Researcher: The target is an Sm domain-containing protein from an unclassified member of the Theionarchaea, and the stretch used here may be only one domain of it. The binder is a nanobody.
Target sequence: MSRLTIAKLQEYTEHHISVLVEGGEVFTGKLKEFDDNVLVLDDIVDSRGNKGKELLVSFSNVLWVVLED
Starting nanobody sequence: QVQLVESGGGLVQAGGSLRLSCAASGSISSINIMGWYRQAPGKERELVAAIQTKLGLAYYADSVKGRFTISRDNAKNTVYLQMNSLKPEDTAVYYCAALSHRERWFYWGQGTQVTVSS

Backbone model:
């Protein structure tokens, strides 16, 4: 993971972000932590309005990350 | 609250084109992603195309790549879906969607019917 990517994700820790994953699913959640392989989000909402507690997403499955303004 | 109003659906012959529009109004400054989903009878709703409102980066489902183009007019808060080379399998109700991660909510339009005859 590049220095620029790490710095951006660190800036948005504890912020709500959006993630588009393989298969076309979009989630929003609060960025809790990450490493070279995964993002950990909580306060999850999916496109159907279902709520979840925590989501671990492999970067290999992520198509985009949209960071909060 | 965000309101989405779709237009541009209709009946078209295979190989033809349509342009869908989705006008957003209300508290739109919090919207991070806008896009188009579609649902054919008996199938689950699927994401067709999406665009990030700040960066303008677009996503396309494999089934529409090269034929559909999503774009946004920032001044009008309107998202478009240009659909070219339409096929009968593109027949569906197309829904505009908007996501605000601050509000943790997805907003949906009413849907517009697209019917592609062979």
Both chains are numbered sequentially from their first residue. Where does the nanobody sit?

Modeller: On a face built mostly from strands, with loops at its edges. Target W64 and V66 offer a greasy patch, E68 and D69 add negative charge beside it, and H16 to S18 form a neighbouring strand. In the nanobody, I33 of CDR1 and Q52 of CDR2 both lie against W64 and V66, while Y59 covers L20, L63 and W64. In CDR3, H101 bonds with H16, S18 and E68, R102 forms a salt bridge with E68, and F106 rests on V26, D46 and S47. All of this is computed: structures and binding effects alike come from prediction, and nothing here has been measured.

Researcher: Start with CDR2. A58 has no steady contact with the target. What does A to T at position 58 do?

Modeller: This mutant is expected to be a much stronger binder, so it becomes the working design. T58 only grazes W64, while N32, in CDR1, gains a side-chain hydrogen bond to the backbone of E68. Those are modest changes for so large a predicted gain, and the contacts don't fully account for it.

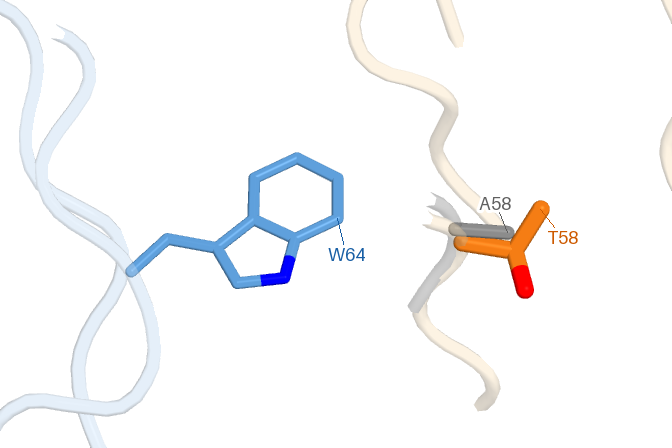
A to T at position 58, with the old side chain in gray, the new one in orange and target W64 in blue. These views use one predicted model apiece and draw its polar contacts as dashes; some don't hold up in repeat predictions, and the text doesn't count them.

Researcher: Now two CDR3 mutations together: H to V at position 101 and F to Y at position 106. H101 has a web of hydrogen bonds to lose.

Modeller: Even so, the double mutant is expected to be a stronger binder, and it replaces the working design. H101's side-chain bonds disappear, but V101 makes a backbone hydrogen bond to H16 and nestles among H16, I17, S18, V66 and E68. Y106 keeps D46 and S47 but gives up V26 and V45. Nearby, the R102 backbone now bonds to H16, and N32 switches from E68 to D69 and V66. Valine may simply suit the greasy side of this strand better than histidine, though the two mutations can't be separated.

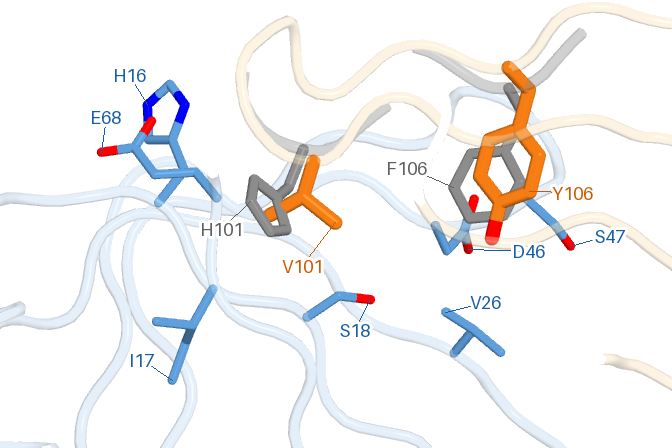
H to V at position 101 and F to Y at position 106, near target H16, I17, S18, V66's neighbour E68, V26, D46 and S47.

Researcher: R104, also in CDR3, now reaches H16, T28, G29, D43 and V45, and its side chain bonds to the D43 backbone. What if it goes from R to D, along with A to W at position 50, where the alanine touches W64?

Modeller: That pair is expected to be a much weaker binder, and the working design stays. Neither new side chain settles into a dependable position, so there are no new contacts to read. One likely problem is charge: D104 would put a negative group near the negative D43. The large W50 could also be at fault, and the pair doesn't say which matters more.

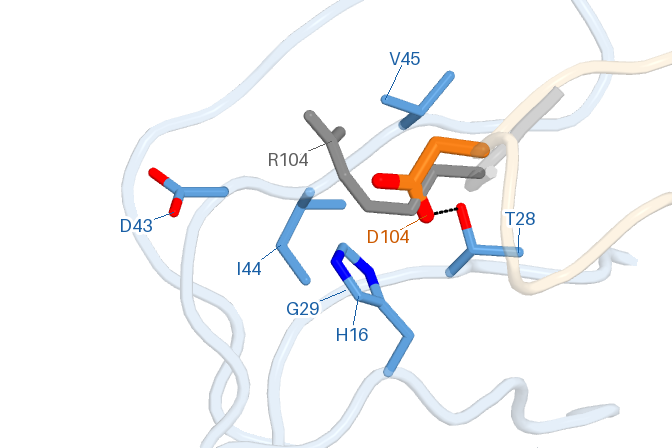
R to D at position 104, beside target H16, T28, G29, D43, I44 and V45.

Researcher: Next, Y to L at position 59 with V to T at position 101. Y59 covers L20, G24, L63 and W64, and threonine is close to valine in size.

Modeller: The prediction drops sharply: this mutant is expected to be a much weaker binder and isn't kept. The model finds no reliable placement for L59 or T101. Leucine lacks the aromatic ring that tyrosine lays over W64, and threonine brings a polar group to a partly greasy spot. Either could contribute.

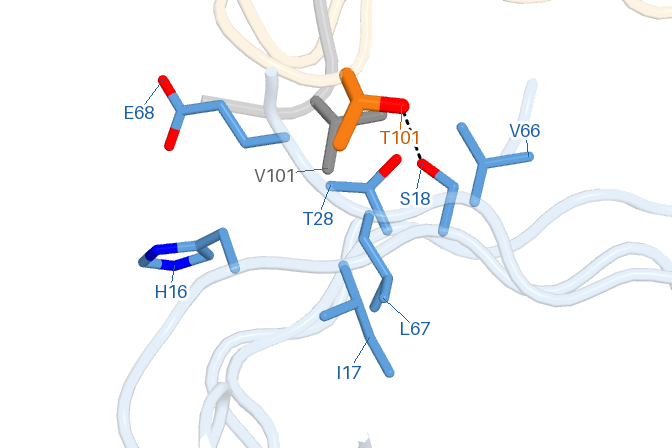
V to T at position 101, facing target H16, I17, S18, T28, V66, L67 and E68.

Researcher: Back to CDR2, with L to S at position 55 and L to V at position 57. L55 has no steady contact, and L57 rests on W64.

Modeller: Together they're expected to make a stronger binder, and both are carried forward. V57 still rests on W64, and S55 is as free of the target as L55 was. The contacts therefore offer no explanation for the gain, and the credit can't be divided between the two.

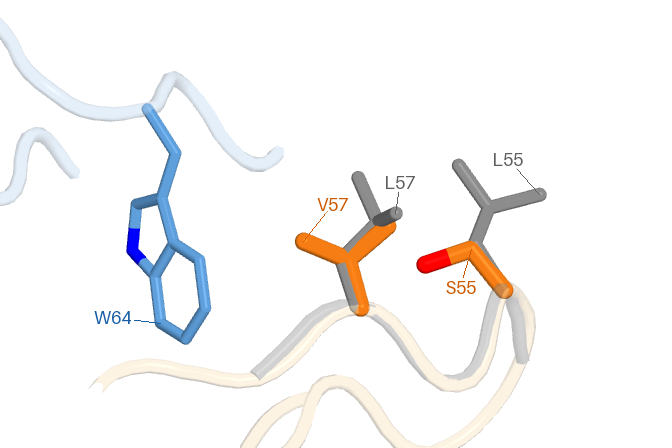
L to S at position 55 and L to V at position 57, with target W64.

Researcher: K54, in the same loop, holds a salt bridge with D69. Does K to R at position 54 alter that?

Modeller: Hardly. The mutant is expected to bind about as well as the working design, which stays as it is. R54 makes the same salt bridge with D69, which fits the swap of one positive side chain for another.

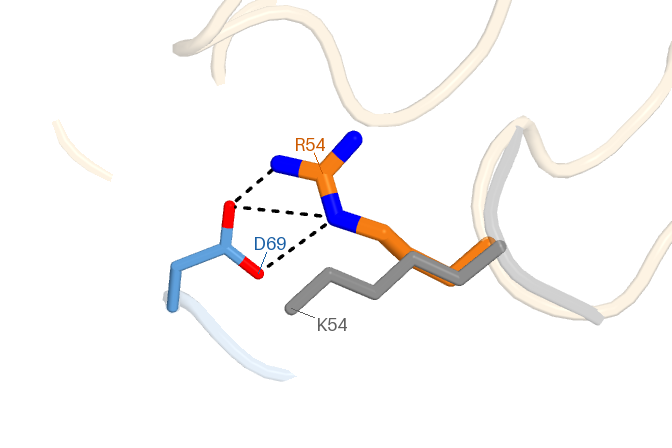
K to R at position 54, opposite target D69.

Researcher: Try R104 again, this time from R to N, with L to F at position 99. L99 only brushes S18, V26 and T28.

Modeller: This one is expected to be a much weaker binder, so nothing changes in the working design. Neither F99 nor N104 takes up a trustworthy position. Asparagine is shorter than arginine and carries no positive charge to set against D43, which may be part of the loss. F99 may matter too.

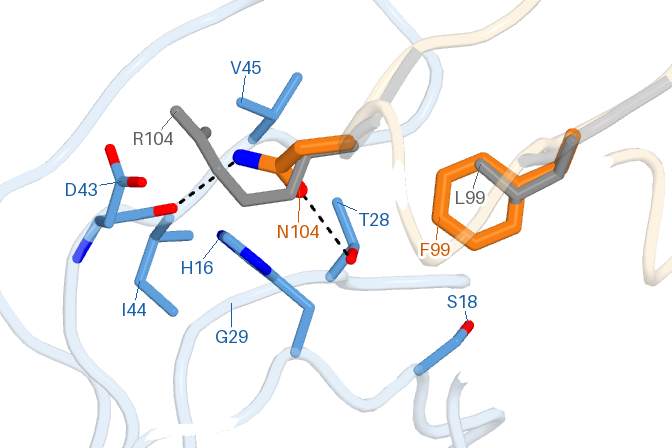
R to N at position 104 and L to F at position 99, near target H16, S18, T28, G29, D43, I44 and V45.

Researcher: Glutamine is longer. What about R to Q at position 104, together with I to T at position 33?

Modeller: Again a much weaker binder is expected, and the working design stands. Q104 does rather well on paper: it keeps the bond to the D43 backbone, adds bonds to H16 and T28, and loses only its contacts with G29 and D43's side of the packing. T33, however, keeps W64 and loses V66, and the backbone bonds from V101 and R102 to H16 vanish. The missing positive charge at 104 and the smaller greasy surface at 33 are both plausible causes.

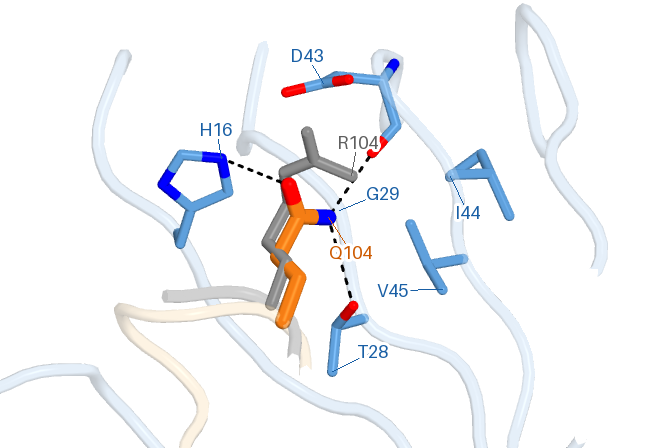
R to Q at position 104, beside target H16, T28, G29, D43, I44 and V45.

Researcher: Then make position 33 larger instead: I to F there, plus I to F at position 51, which only skims W64.

Modeller: Size doesn't help here. The double mutant is expected to be a much weaker binder and is set aside. F33 holds W64 but trades V66 for V26, while F51 skims W64 just as I51 did. Y59 also loses G24, and Y106 loses D46. The bulkier rings probably fit this surface less well, though which one does the harm is unclear.

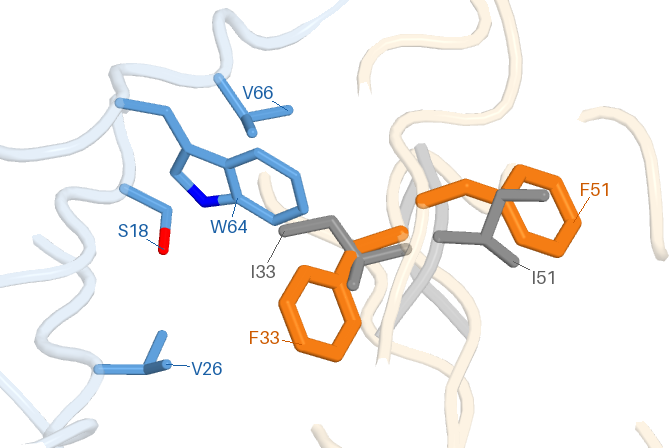
I to F at positions 33 and 51, near target S18, V26, W64 and V66.

Researcher: N32 touches V66 and bonds to D69. Consider N to E at position 32, with V to I at position 101.

Modeller: It's expected to be a much weaker binder, so the working design holds. E32 merely skims V66 and E68, and its bond to D69 is gone. A negative side chain beside E68 and D69 should be repelled. I101 keeps all of valine's packing but loses the backbone bond to H16, as does R102, so the glutamate may not bear all the blame.

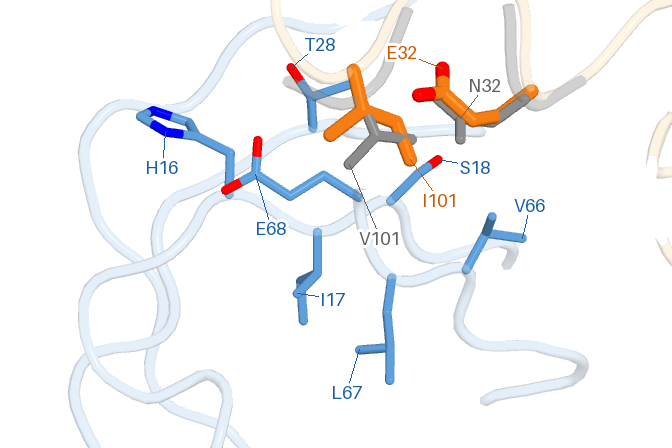
N to E at position 32 and V to I at position 101, with target H16, I17, S18, T28, V66, L67 and E68.

Researcher: Two residues share W64 and V66. What happens with I to Q at position 33 and Q to W at position 52?

Modeller: A much weaker binder is expected, and neither mutation is adopted. Both new side chains lack a settled position. Q33 is polar where isoleucine offered grease, and W52 is far bulkier than glutamine, so either might upset the patch.

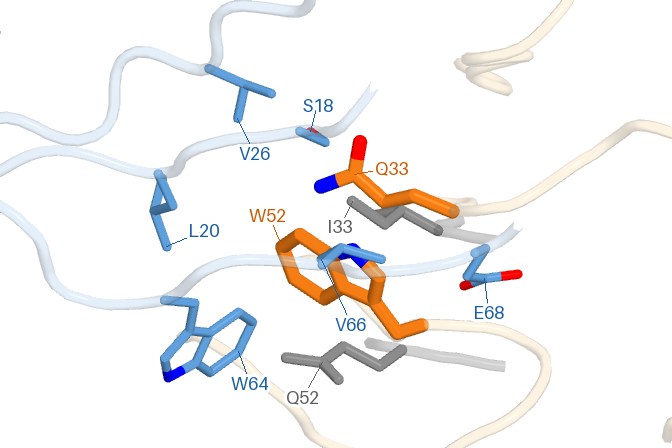
I to Q at position 33 and Q to W at position 52, around target S18, L20, V26, W64, V66 and E68.

Researcher: R102 bonds to the D69 backbone through its side chain and to H16 through its own backbone. Take R to W at position 102, with V to I at position 101 once more.

Modeller: The pair is expected to be a much weaker binder, leaving the working design in place. W102 loses both bonds and only brushes E68. I101 again keeps its packing without the backbone bond to H16, and N32 lets go of V66 and D69. Y106 gains V26, evidently too little to compensate. Losing a positive charge next to E68 and D69 is a likely factor.

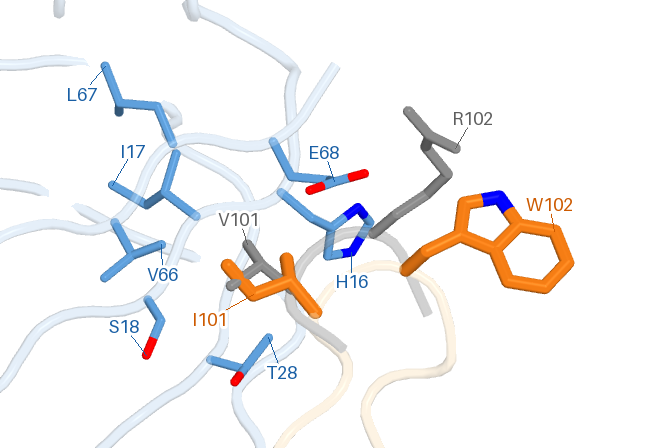
V to I at position 101 and R to W at position 102, near target H16, I17, S18, T28, V66, L67 and E68.

Researcher: A single mutation would be easier to read. How about Q to M at position 52?

Modeller: Alone, it's expected to give a much weaker binder, and Q52 remains. M52 still covers W64 but no longer reaches V66, and V101 loses S18, while L47 in the framework picks up G24. Methionine can't hydrogen-bond as glutamine can, but no such bond to the target appears for Q52, so the contacts explain the size of the drop only in part.

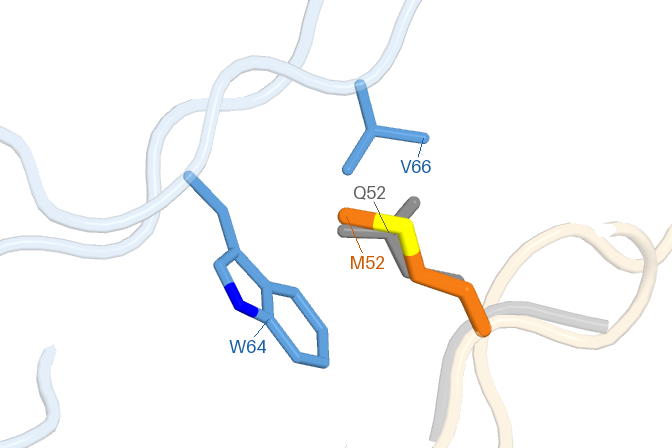
Q to M at position 52, over target W64 and V66.

Researcher: Return to I to T at position 33, now paired with L to P at position 99.

Modeller: This mutant is expected to be a much weaker binder and goes no further. T33 once more keeps W64 and loses V66. P99 has only fleeting contacts, with S18, T28 and E68. N32 drops its bond to D69 and V101 its backbone bond to H16. A smaller, more polar residue at 33 probably hurts, but proline may also disturb CDR3.

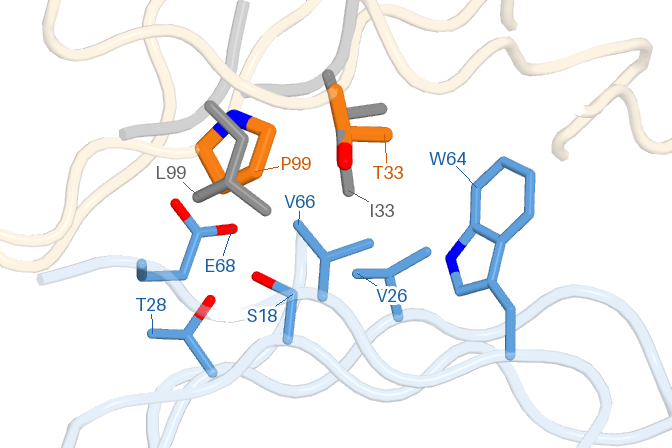
I to T at position 33 and L to P at position 99, with target S18, V26, T28, W64, V66 and E68.

Researcher: And I to T at position 33 with R to S at position 104?

Modeller: Much weaker binding is expected here too, so the working design is unchanged. S104 touches only T28 and V45, losing H16, G29 and D43, and T33 loses V66 as before. The backbone bonds from V101 and R102 to H16 also go. Serine is too short and uncharged to replace arginine's reach, which likely adds to the loss at 33.

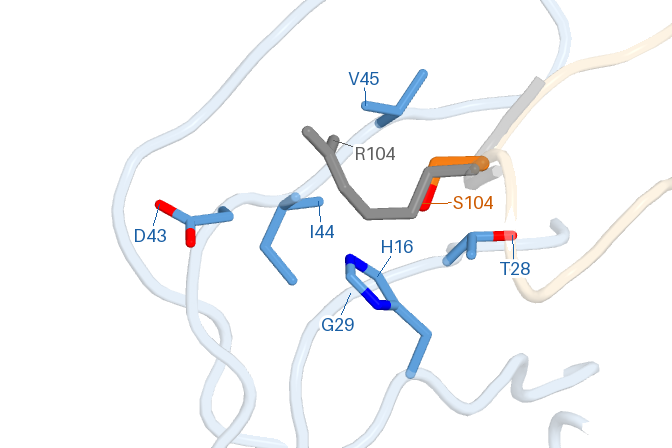
R to S at position 104, near target H16, T28, G29, D43, I44 and V45.

Researcher: Position 102 deserves a test by itself: R to Y.

Modeller: The Y102 mutant is expected to be a much weaker binder, and R102 stays. The backbone bond to H16 survives, but the side chain leaves D69 and lies against E68 instead. With no other mutation involved, the loss belongs to this change, and the missing positive charge beside two acids is the likeliest reason.

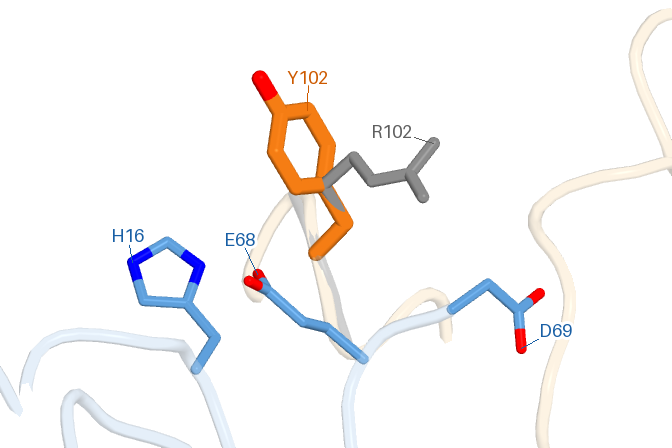
R to Y at position 102, beside target H16, E68 and D69.

Researcher: V57 rests on W64. Does it need to be greasy, or will V to N at position 57 do?

Modeller: Asparagine is expected to bind about as well, so the working design keeps V57. N57 still rests on W64, which suggests that this spot doesn't depend on a greasy side chain.

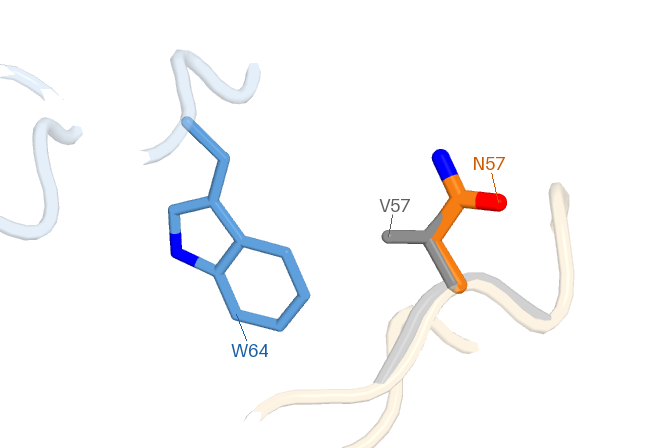
V to N at position 57, against target W64.

Researcher: Q to W at position 52 has appeared only in company. What does it do alone?

Modeller: It's expected to be a much weaker binder by itself, and Q52 is retained. W52 has no dependable position, so Q52's contacts with W64 and V66 can't be counted on. Tryptophan is probably too bulky for this place.

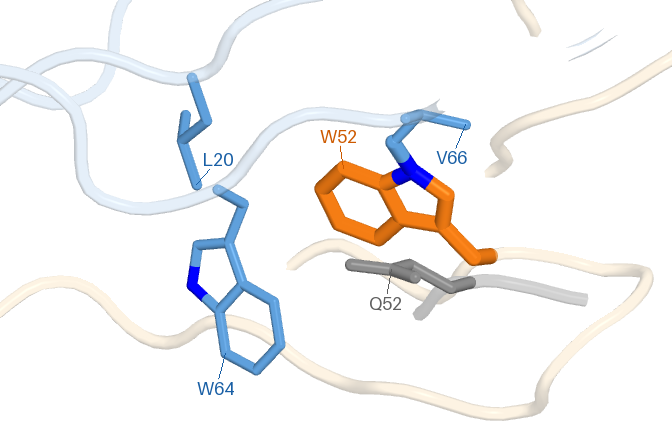
Q to W at position 52, near target L20, W64 and V66.

Researcher: And V to Y at position 101, also alone?

Modeller: That mutant is expected to be a much weaker binder, and V101 is kept. The model can't place Y101 with confidence. Tyrosine is much larger than valine, and the space between H16, I17, S18, V66 and E68 probably can't take it.

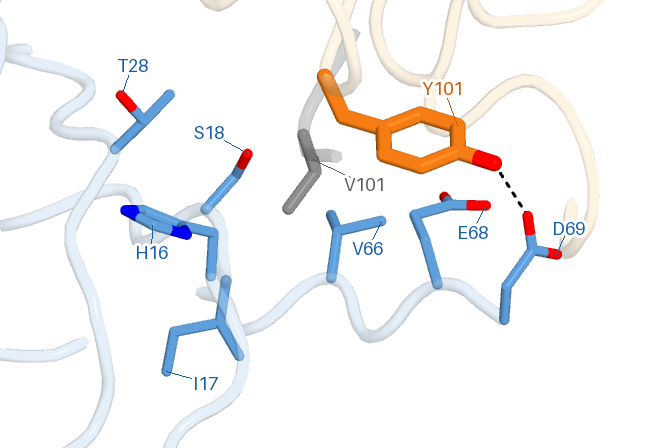
V to Y at position 101, facing target H16, I17, S18, T28, V66, E68 and D69.

Researcher: Which design comes out best overall?

Modeller: The one carrying T58, V101, Y106, S55 and V57. It's expected to be a much stronger binder than the starting nanobody.
Final nanobody sequence: QVQLVESGGGLVQAGGSLRLSCAASGSISSINIMGWYRQAPGKERELVAAIQTKSGVTYYADSVKGRFTISRDNAKNTVYLQMNSLKPEDTAVYYCAALSVRERWYYWGQGTQVTVSS

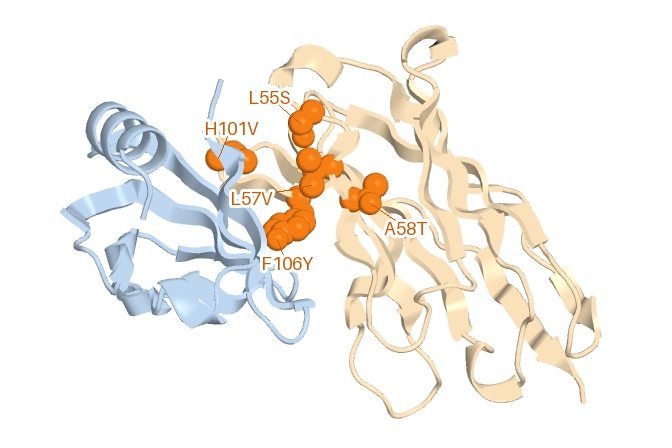
The whole final complex, with the target in pale blue, the nanobody in pale orange and the side chains that differ from the start as orange spheres.

Researcher: What does this target want from a binder, then?

Modeller: Around W64 and V66, the predictions favor a close fit over sheer bulk. I33 should stay greasy and medium-sized: threonine, glutamine and phenylalanine all came with large predicted losses, though always beside a second mutation. Q52 is firmer ground, since methionine and tryptophan each fail alone. Y59 looks worth keeping for its aromatic cover, though its one replacement was also paired.

Against the H16 to S18 strand, the predictions favor valine at 101. Tyrosine fails there alone, while threonine and isoleucine fail only in pairs. Near E68 and D69, they favor positive charge: arginine at 102, and lysine or arginine at 54. Avoid a negative residue at 32, with the caution that glutamate was tested only in a pair. Arginine at 104 suits the area around D43, and all four replacements fared badly, again in company.

Position 57 is forgiving, and threonine at 58 is strongly favored, for reasons the contacts don't make clear. Whether any of these designs really binds remains unknown.